The target is an antibiotic biosynthesis monooxygenase from Pseudonocardia, and the sequence used here may cover only one domain of the protein. The binding site runs along a helical stretch and onto a neighbouring strand, mixing polar side chains with exposed hydrophobic ones. The binder is a helical miniprotein of 88 residues.

Target sequence: MICAVVTYRVRPGREDEAVTLFGELTAASAQEPGCLTFRVHRSEEDPQEFLLYERYRDDAGLEAHRSSEHFTTLAVNGLFPLLESREPRLYRPLPDQRSQT

Starting binder: SNAVLELQRLIFGGGFEKKKEEIRKVVEKIDPKELVNFVKKMMDAMHANAKDPELVEAAERALESGAKLEDLMEFIKKLAEYFKKYLQ

In silico complex, binder last:
């Protein structure tokens, strides 16, 4: 299992457009067999900042997500131009931990 | 176009060296004006993280040459390398 925690900082005035695209990306990503979790959160303190919490079954699941049509159209061509910054970080579970989802 | 979307999926799916010839074949089928627009769109999309001088230089060369095949393939290589690093 691979966990991705991604912070997005959206350009001022583009947040509503980004929220629409996040919803579409979430719905499409939830259909991927290798995507276990895809959730978008908005910062309580900064309306420009969003946190994505993503879980993939394995490396193949993450690669399938990155090469998907919806990632290309909704993330790369849709969301990325609206951003000030994007910071992905990848994590793996520690050994011998039980799934809690 | 669908060919440009196919190109993007090949680039962002990883494994550039294994896919290099497939990418070249797709590039050769795309109108140079569309390839110039592709370079511009990719640099706009990566603007927040496009501080890599090698990626910027490769983009400038591809734009100056009107997406000449050799320049475009070098840009695609640098874009794939940048995106792999950035997605970690």

All structures here are computed, and every effect on binding comes from a calculated assessment of the interface rather than an experiment.

At the start, the binder's first helix lays L5, Q8, R9 and F12 along the target from S67 to N77. On its third helix, M42, A45 and M46 meet target V76, P81 and F80 respectively, while H47 hydrogen-bonds to target R11 and the backbone of target L83. From the fifth helix, binder F83 rests against target F71 and F80. Each trial makes substitutions in the reference, meaning the best design so far, and is compared with it.

## Trial 1

L5F+E22K+V26L+F83W makes the design more likely to bind, by the model, and becomes the reference. Binder L5 touched only target T73, whereas the broader phenylalanine ring spans E69, T72 and T73. Binder W83 keeps the old partners, target F71 and F80, offering them a larger aromatic face. Binder positions 22 and 26 have no steady target contact in either form, and binder R9 stops packing against target S67. Better aromatic coverage is a plausible explanation, but none of the four substitutions can be credited separately.

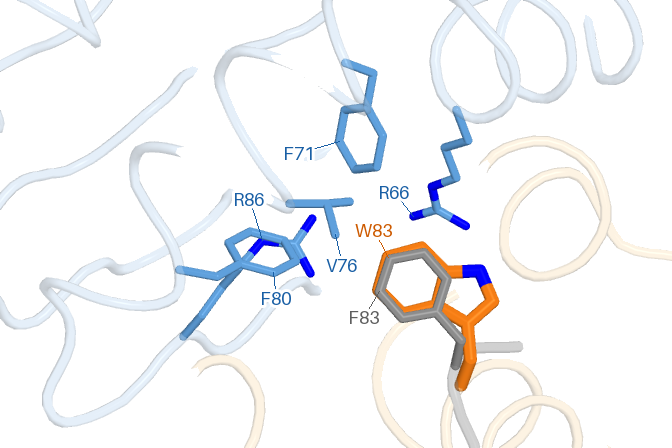
F83W near target F71, V76, F80 and R86, with the old side chain gray, the new one orange and target residues blue. These views use one predicted model apiece and draw its polar contacts as dashes; the text goes by what most predictions agree on, which may be fewer bonds.

## Trial 2

With F5S+L87E, the model finds binding less likely. Serine at binder position 5 loses all the ring's contacts, and nearby R9 loses its hold on target S67 and E69. Binder E87 forms a salt bridge with target R86, while its backbone hydrogen bond moves from target R86 to R66. The new charge pair may be too little to repay the lost packing, or may carry a cost of its own. The reference stays.

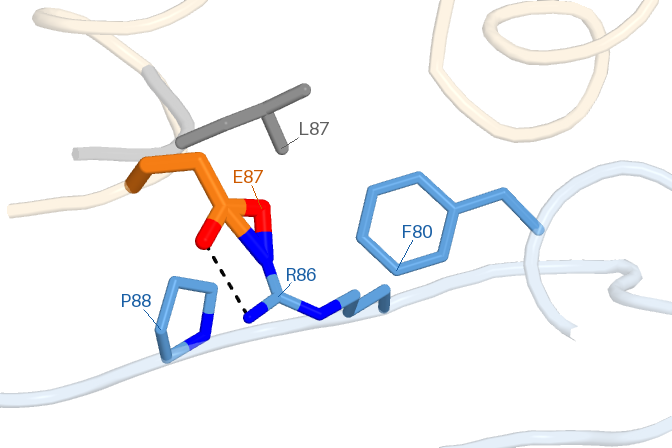
L87E beside target F80, R86 and P88.

## Trial 3

F5L+L87A lowers the predicted likelihood of binding and is dropped. The model cannot place this variant with confidence, so there are no new contacts to read. Both side chains shrink: binder F5 had covered target E69, T72 and T73, and binder L87 had made a backbone hydrogen bond to target R86. Alanine can still make such a bond, so lost nonpolar bulk is the more natural suspect.

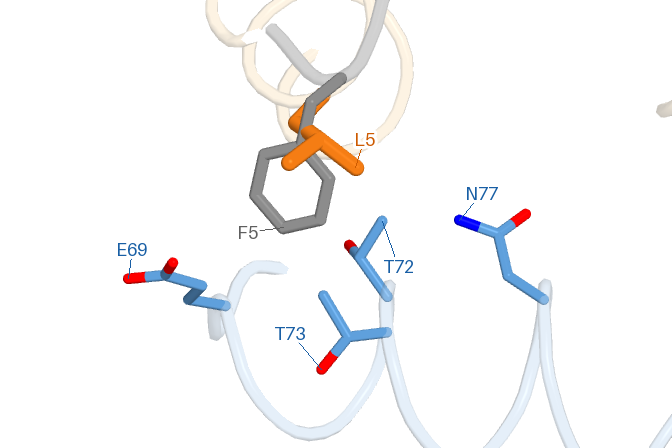
F5L with target E69, T72, T73 and N77.

## Trial 4

L35G gives a design that is more likely to bind, according to the model, and it is carried forward. This position on the binder's third helix has no steady contact with the target before or after. Glycine usually destabilizes a helix, and the contacts do not explain the gain.

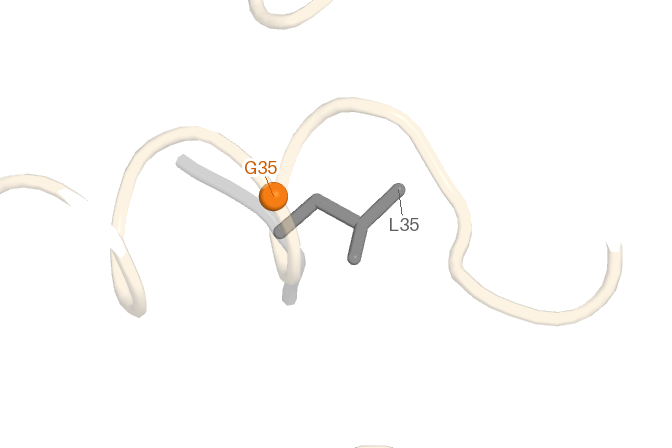
L35G, with no target residue close enough to be drawn.

## Trial 5

F5Y+R9L+Y86F+L87F is far less likely to bind, by the model, and is discarded. No reliable pose emerges. In the reference, binder F5 covers target E69, T72 and T73, and binder R9 packs against target T72 while hydrogen-bonding to the backbone of target S67. Binder Y86 and L87 now only brush target P88. Leucine at position 9 has no side-chain donor for that hydrogen bond, which is one possible cause among four changes.

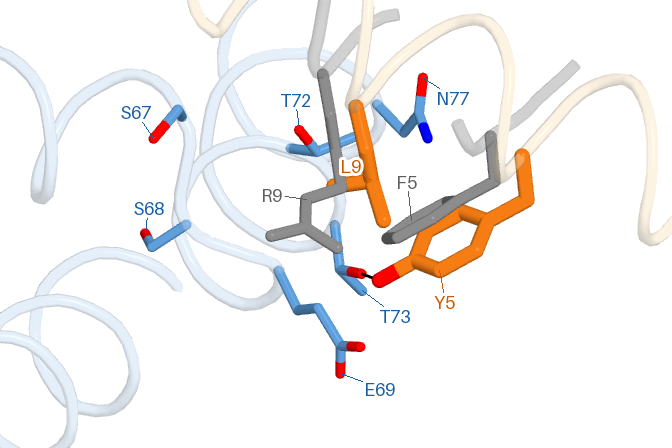
F5Y and R9L along target S67, S68, E69, T72, T73 and N77.

## Trial 6

After G13Y+M42W, predicted binding becomes much less likely, and the reference stands. Binder G13 lay just within reach of target E63, R66 and S67, and binder M42 grazed target V76 and N77. The variant has no trustworthy pose. A light contact does not guarantee spare room, and either large ring may crowd the target or the binder's own helices.

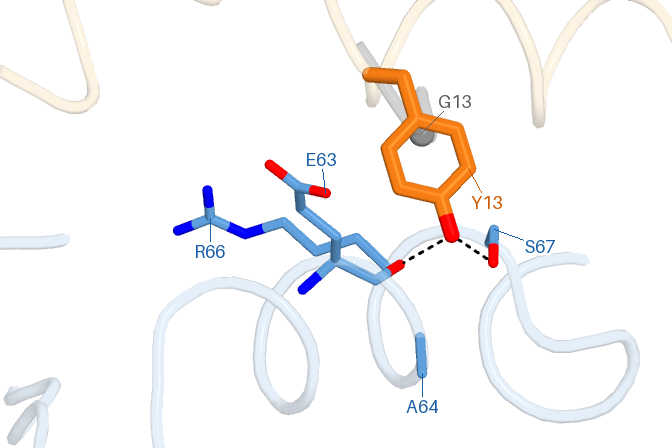
G13Y near target E63, A64, R66 and S67.

## Trial 7

R9H alone leaves the design far less likely to bind in the model, so arginine is kept. Binder R9 reached the backbone of target S67 and lay against target T72, while the histidine variant cannot be confidently docked. Arginine combines a long packing segment with a charged tip rich in hydrogen-bond donors. Histidine is shorter and mostly neutral, and probably cannot do both jobs, nor could the leucine of trial 5.

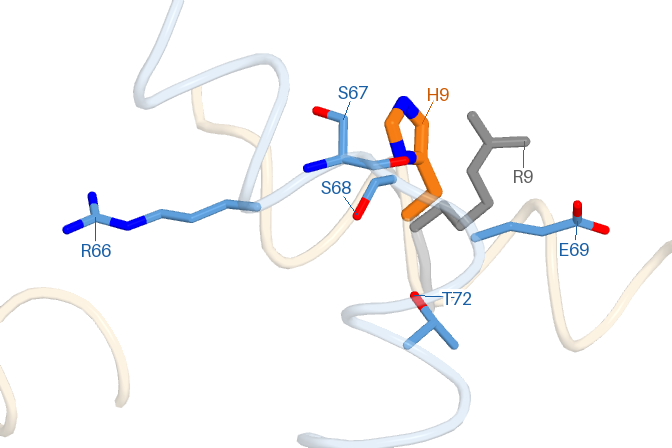
R9H, laid onto the earlier design's pose, with target R66, S67, S68, E69 and T72.

## Trial 8

The model rates G15N+Y82F more likely to bind, making it the new reference. Binder G15, in the loop after the first helix, had no steady target contact. Asparagine adds an amide that hydrogen-bonds to target E63, a good match for an acidic side chain. Binder position 82 stays out of steady contact either way. The new bond may explain the gain, though an indirect effect of Y82F cannot be excluded.

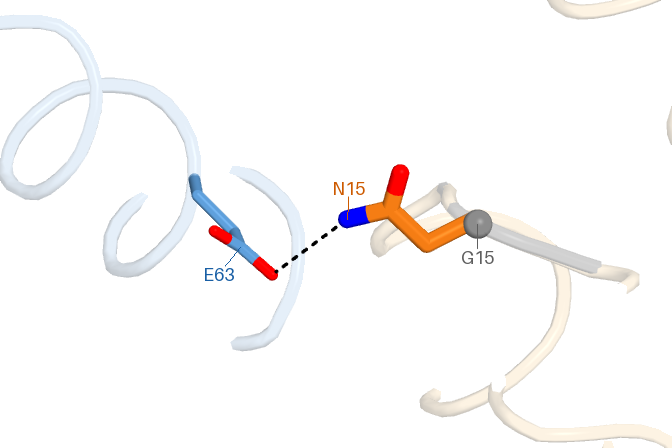
G15N next to target E63.

## Trial 9

F5L+R9K+K22E+K41T makes binding far less likely, by the model, and is set aside. Binder L5 keeps target E69 and T72 but misses T73. Binder K9 packs against target S67 and E69 and forms a salt bridge with E69, yet lacks arginine's hydrogen bond to the S67 backbone and its contact with T72. Binder T41 loses lysine's faint touch on target N77, and position 22 still has no steady contact. Blame cannot be divided, but the result fits the idea that position 9 needs arginine's shape and donors as well as its charge.

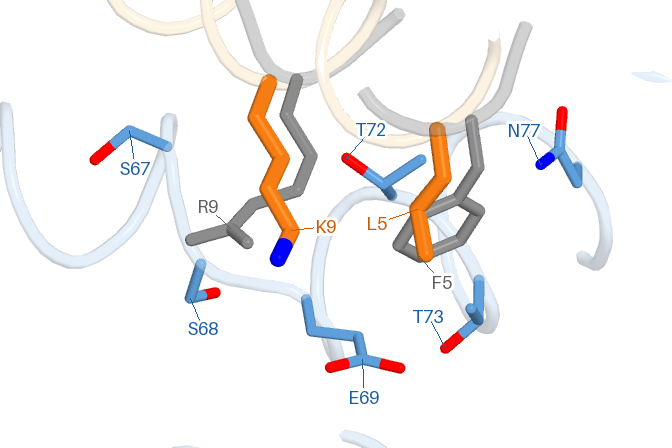
R9K and F5L facing target S67, S68, E69, T72, T73 and N77.

## Trial 10

Q8T+D44T raises the modelled likelihood of binding and becomes the reference. Binder Q8 packed against target T72 and hydrogen-bonded to N77. The shorter, branched threonine keeps T72 and adds target V76, a suitable neighbour for its methyl group. Binder K41 now takes over at target N77, with both a hydrogen bond and packing.

There are losses too. Binder position 44 trades a salt bridge with target R11 for a slight touch on P81, binder F5 leaves target T73, and binder R9 leaves target E69. The rearrangement around target V76 and N77 may outweigh these, although neither substitution is tested alone.

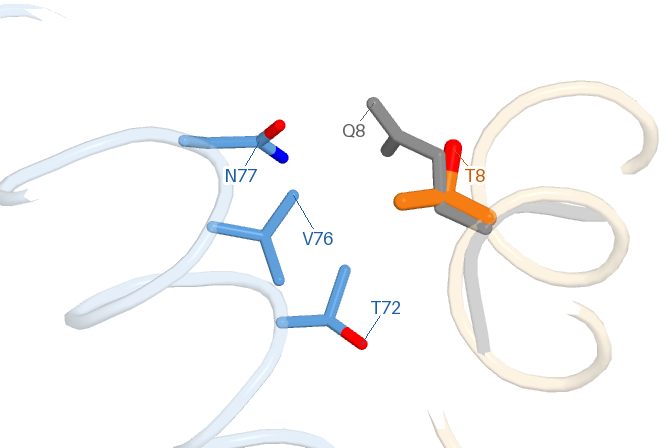
Q8T with target T72, V76 and N77.

## Trial 11

With Y86N, the design is less likely to bind, by the model, so tyrosine stays. Both residues at this binder position only skim target R86 and P88. The differences lie elsewhere: binder K41 stops packing against target N77, and binder L87 loses its backbone hydrogen bond to target R86. Tyrosine may help position the fifth helix more than it contributes by direct contact.

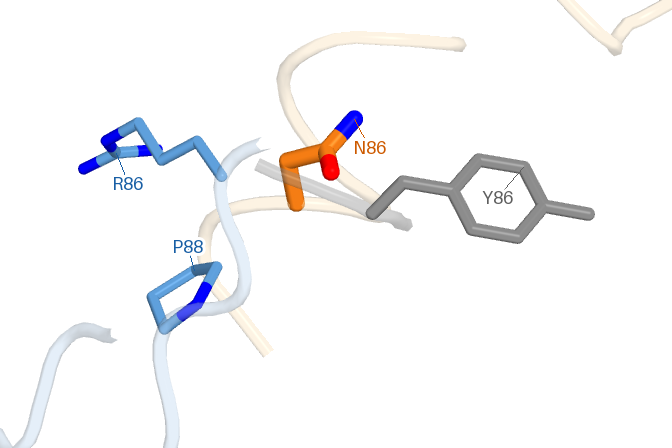
Y86N near target R86 and P88.

## Trial 12

For F12I+K41R+A45G+H47I, the model finds binding much less likely, and nothing is retained. With no dependable pose, only the old contacts can guide us. Binder F12 packed against target V76, K41 bonded to target N77, A45 sat lightly by target V76, F80 and P81, and H47 bonded to the backbone of target L83. Isoleucine cannot replace histidine's side-chain hydrogen bond or reproduce a flat ring, and glycine may loosen the third helix. Any of the four changes could contribute.

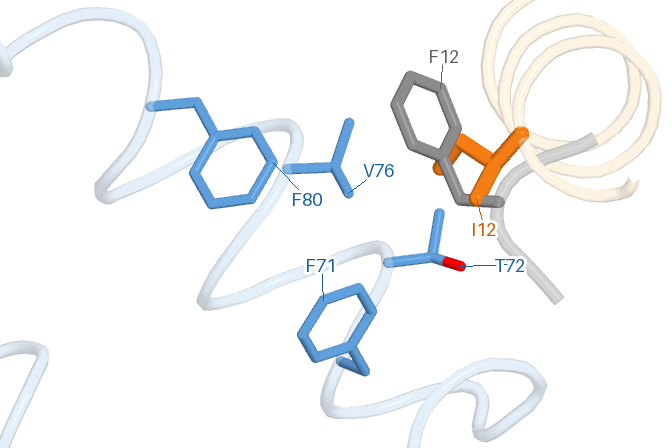
F12I among target F71, T72, V76 and F80.

## Trial 13

K41P+A45I+M46Q+N49D sharply reduces the predicted chance of binding and is not kept. The model settles on no convincing pose. Proline removes the binder lysine that met target N77 and tends to disrupt helices. Isoleucine adds bulk where binder A45 just reached target V76, F80 and P81, and glutamine puts a polar group where binder M46 lay on target F80. Binder N49, which grazed target S85 and R86, becomes acidic. These effects cannot be separated.

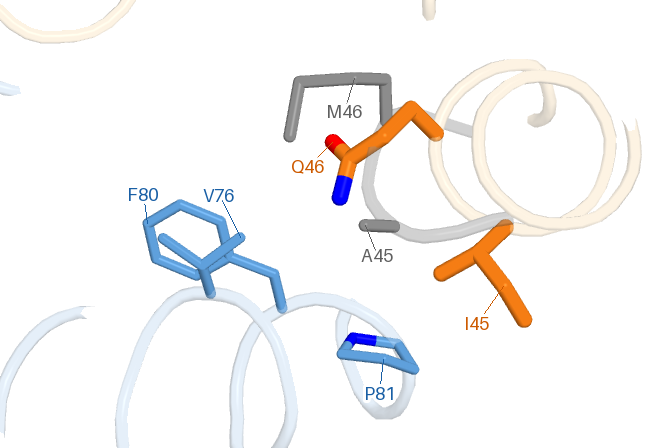
A45I and M46Q, laid onto the earlier design's pose, by target V76, F80 and P81.

## Trial 14

E60R leaves the design about as likely to bind as before, by the model, and the reference is unchanged. The charge reversal is on the binder's fourth helix, with no steady target contact in either form. Binder L87 gains packing against target R66 but loses its backbone hydrogen bond to target R86, and binder Q88 loses its own to target R66. These terminal contacts can apparently shift at little net cost, so their loss alone is weak evidence for a cause.

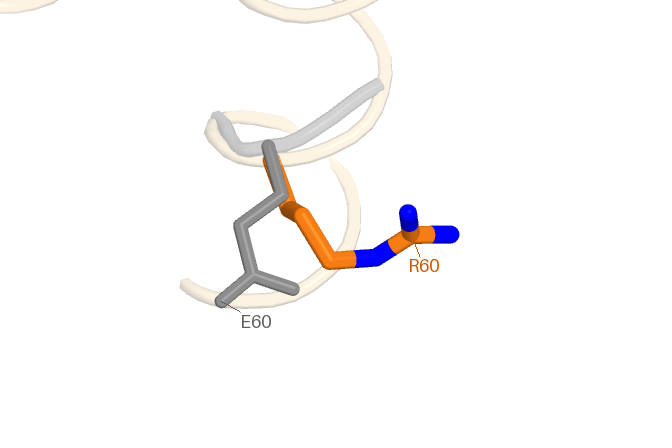
E60R, with no target residue near enough to be shown.

## Trial 15

By the model, M42Q is far less likely to bind, and methionine remains. Binder M42 only brushed target V76 and N77, and glutamine makes no steady contact. One helical turn away, binder M46 also loses its packing against target F80. Methionine may therefore support the fit of the third helix over this hydrophobic patch. A need for a flexible, nonpolar side chain of moderate size would also fit the result with tryptophan in trial 6.

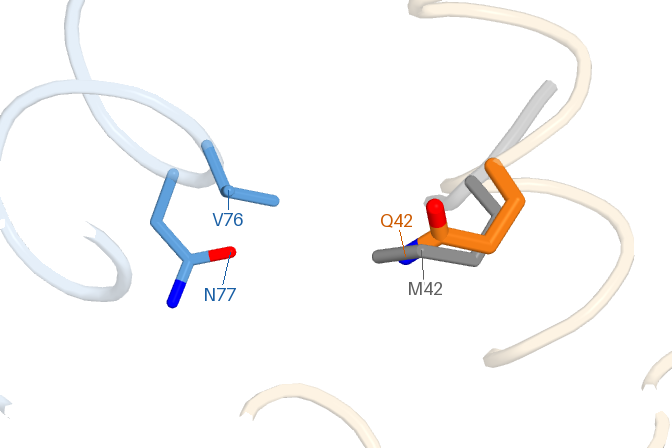
M42Q near target V76 and N77.

## Trial 16

G13N+L87V brings a large drop in the computed likelihood of binding and is discarded. The variant's position on the target is uncertain. Binder G13 sat close to target E63, R66 and S67, where asparagine, like tyrosine earlier, may not fit. Binder L87 both packed against target R86 and bonded to it through the backbone, and valine is shorter and less suited to a helix. Either substitution could be responsible.

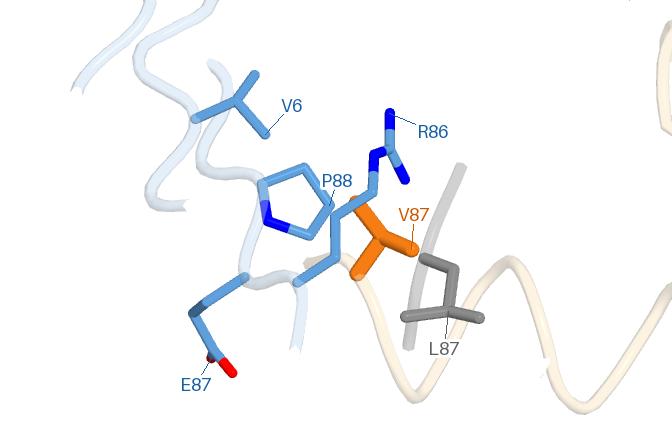
L87V, laid onto the earlier design's pose, with target V6, R86, E87 and P88.

## Trial 17

The model judges T44D+N49S+L79F+Y86F much less likely to bind, so the reference holds. Restoring aspartate at binder position 44 does not restore the salt bridge to target R11, and the light contact with target P81 disappears. Binder S49 no longer grazes target S85 and R86, F86 retains only a touch on target P88, and position 79 has no steady contact either way. As with Y86N, binder K41 loses packing on target N77 and binder L87 loses its bond to target R86. That repetition hints at a role for tyrosine itself, but these small changes do not clearly explain so large a fall.

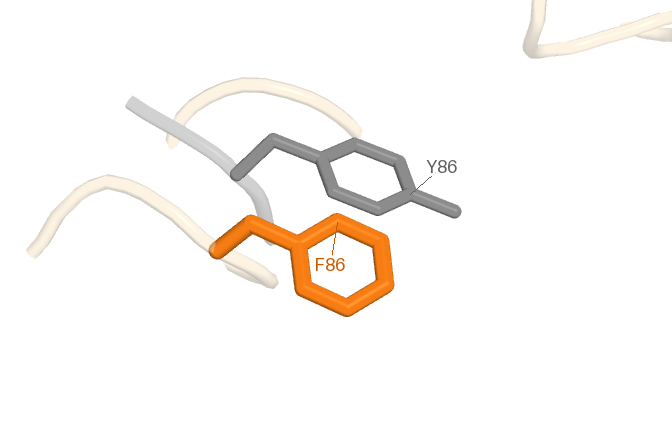
Y86F, with no target residue within drawing range.

## Trial 18

F5M+A45S leaves binding far less likely in the model and is not adopted. Binder M5 keeps target T72 but loses the ring's contact with E69. Binder S45 has the same light contacts as alanine, but brings a hydroxyl toward the nonpolar target residues V76, F80 and P81. Binder Q88 also loses its backbone bond to target R66. Reduced coverage and a poorly matched polar group are both plausible costs.

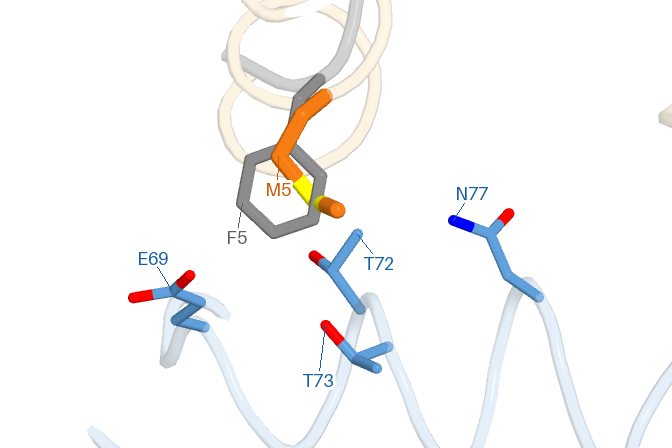
F5M with target E69, T72, T73 and N77.

## What the target asks of a binder

The best design overall comes from trial 10 and carries L5F+Q8T+G15N+E22K+V26L+L35G+D44T+Y82F+F83W. By the model, it is far more likely to bind than the starting design, and its interface is predicted with confidence.

Final binder: SNAVFELTRLIFGGNFEKKKEKIRKLVEKIDPKEGVNFVKKMMTAMHANAKDPELVEAAERALESGAKLEDLMEFIKKLAEFWKKYLQ

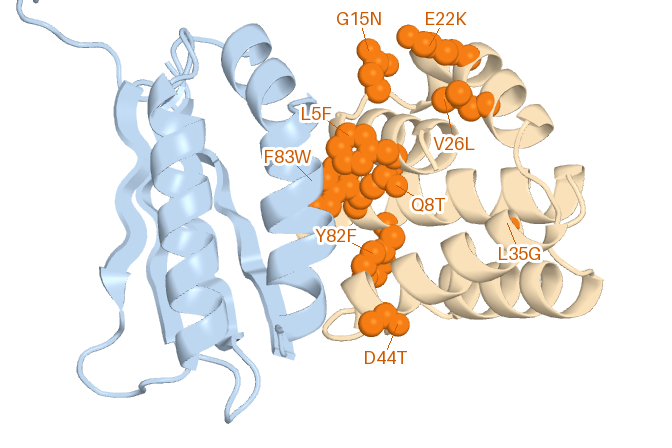
The whole final complex, with the target pale blue, the binder pale orange and side chains that differ from the start as orange spheres.

Along the binder's first helix, the predictions favor phenylalanine at position 5 over target E69 and T72, a compact threonine at 8 against target T72 and V76, and arginine at 9 reaching the backbone of target S67. Arginine has direct support from a single substitution, whereas the evidence for the other two comes from combined changes.

The target's hydrophobic patch is met by aromatic or flexible nonpolar side chains: binder F12 on target V76, binder M46 on target F80, and binder W83 on target F71, F80 and R86. Binder M42 appears important despite its slight contact. Around this patch, hydrogen bonds join binder K41 to target N77 and binder H47 to the backbone of target L83. Binder A48 packs against target E84, while binder L87 and Q88 meet target R86 and R66 through packing and backbone bonds.

The predictions argue against replacing binder R9, M42 or Y86. More tentatively, they discourage enlarging binder G13 or A45, replacing binder F5 or L87, and bringing polar groups onto the hydrophobic patch. They also give no reason to sacrifice packing or a backbone hydrogen bond for a salt bridge, since both variants that gain one are predicted to be less likely to bind.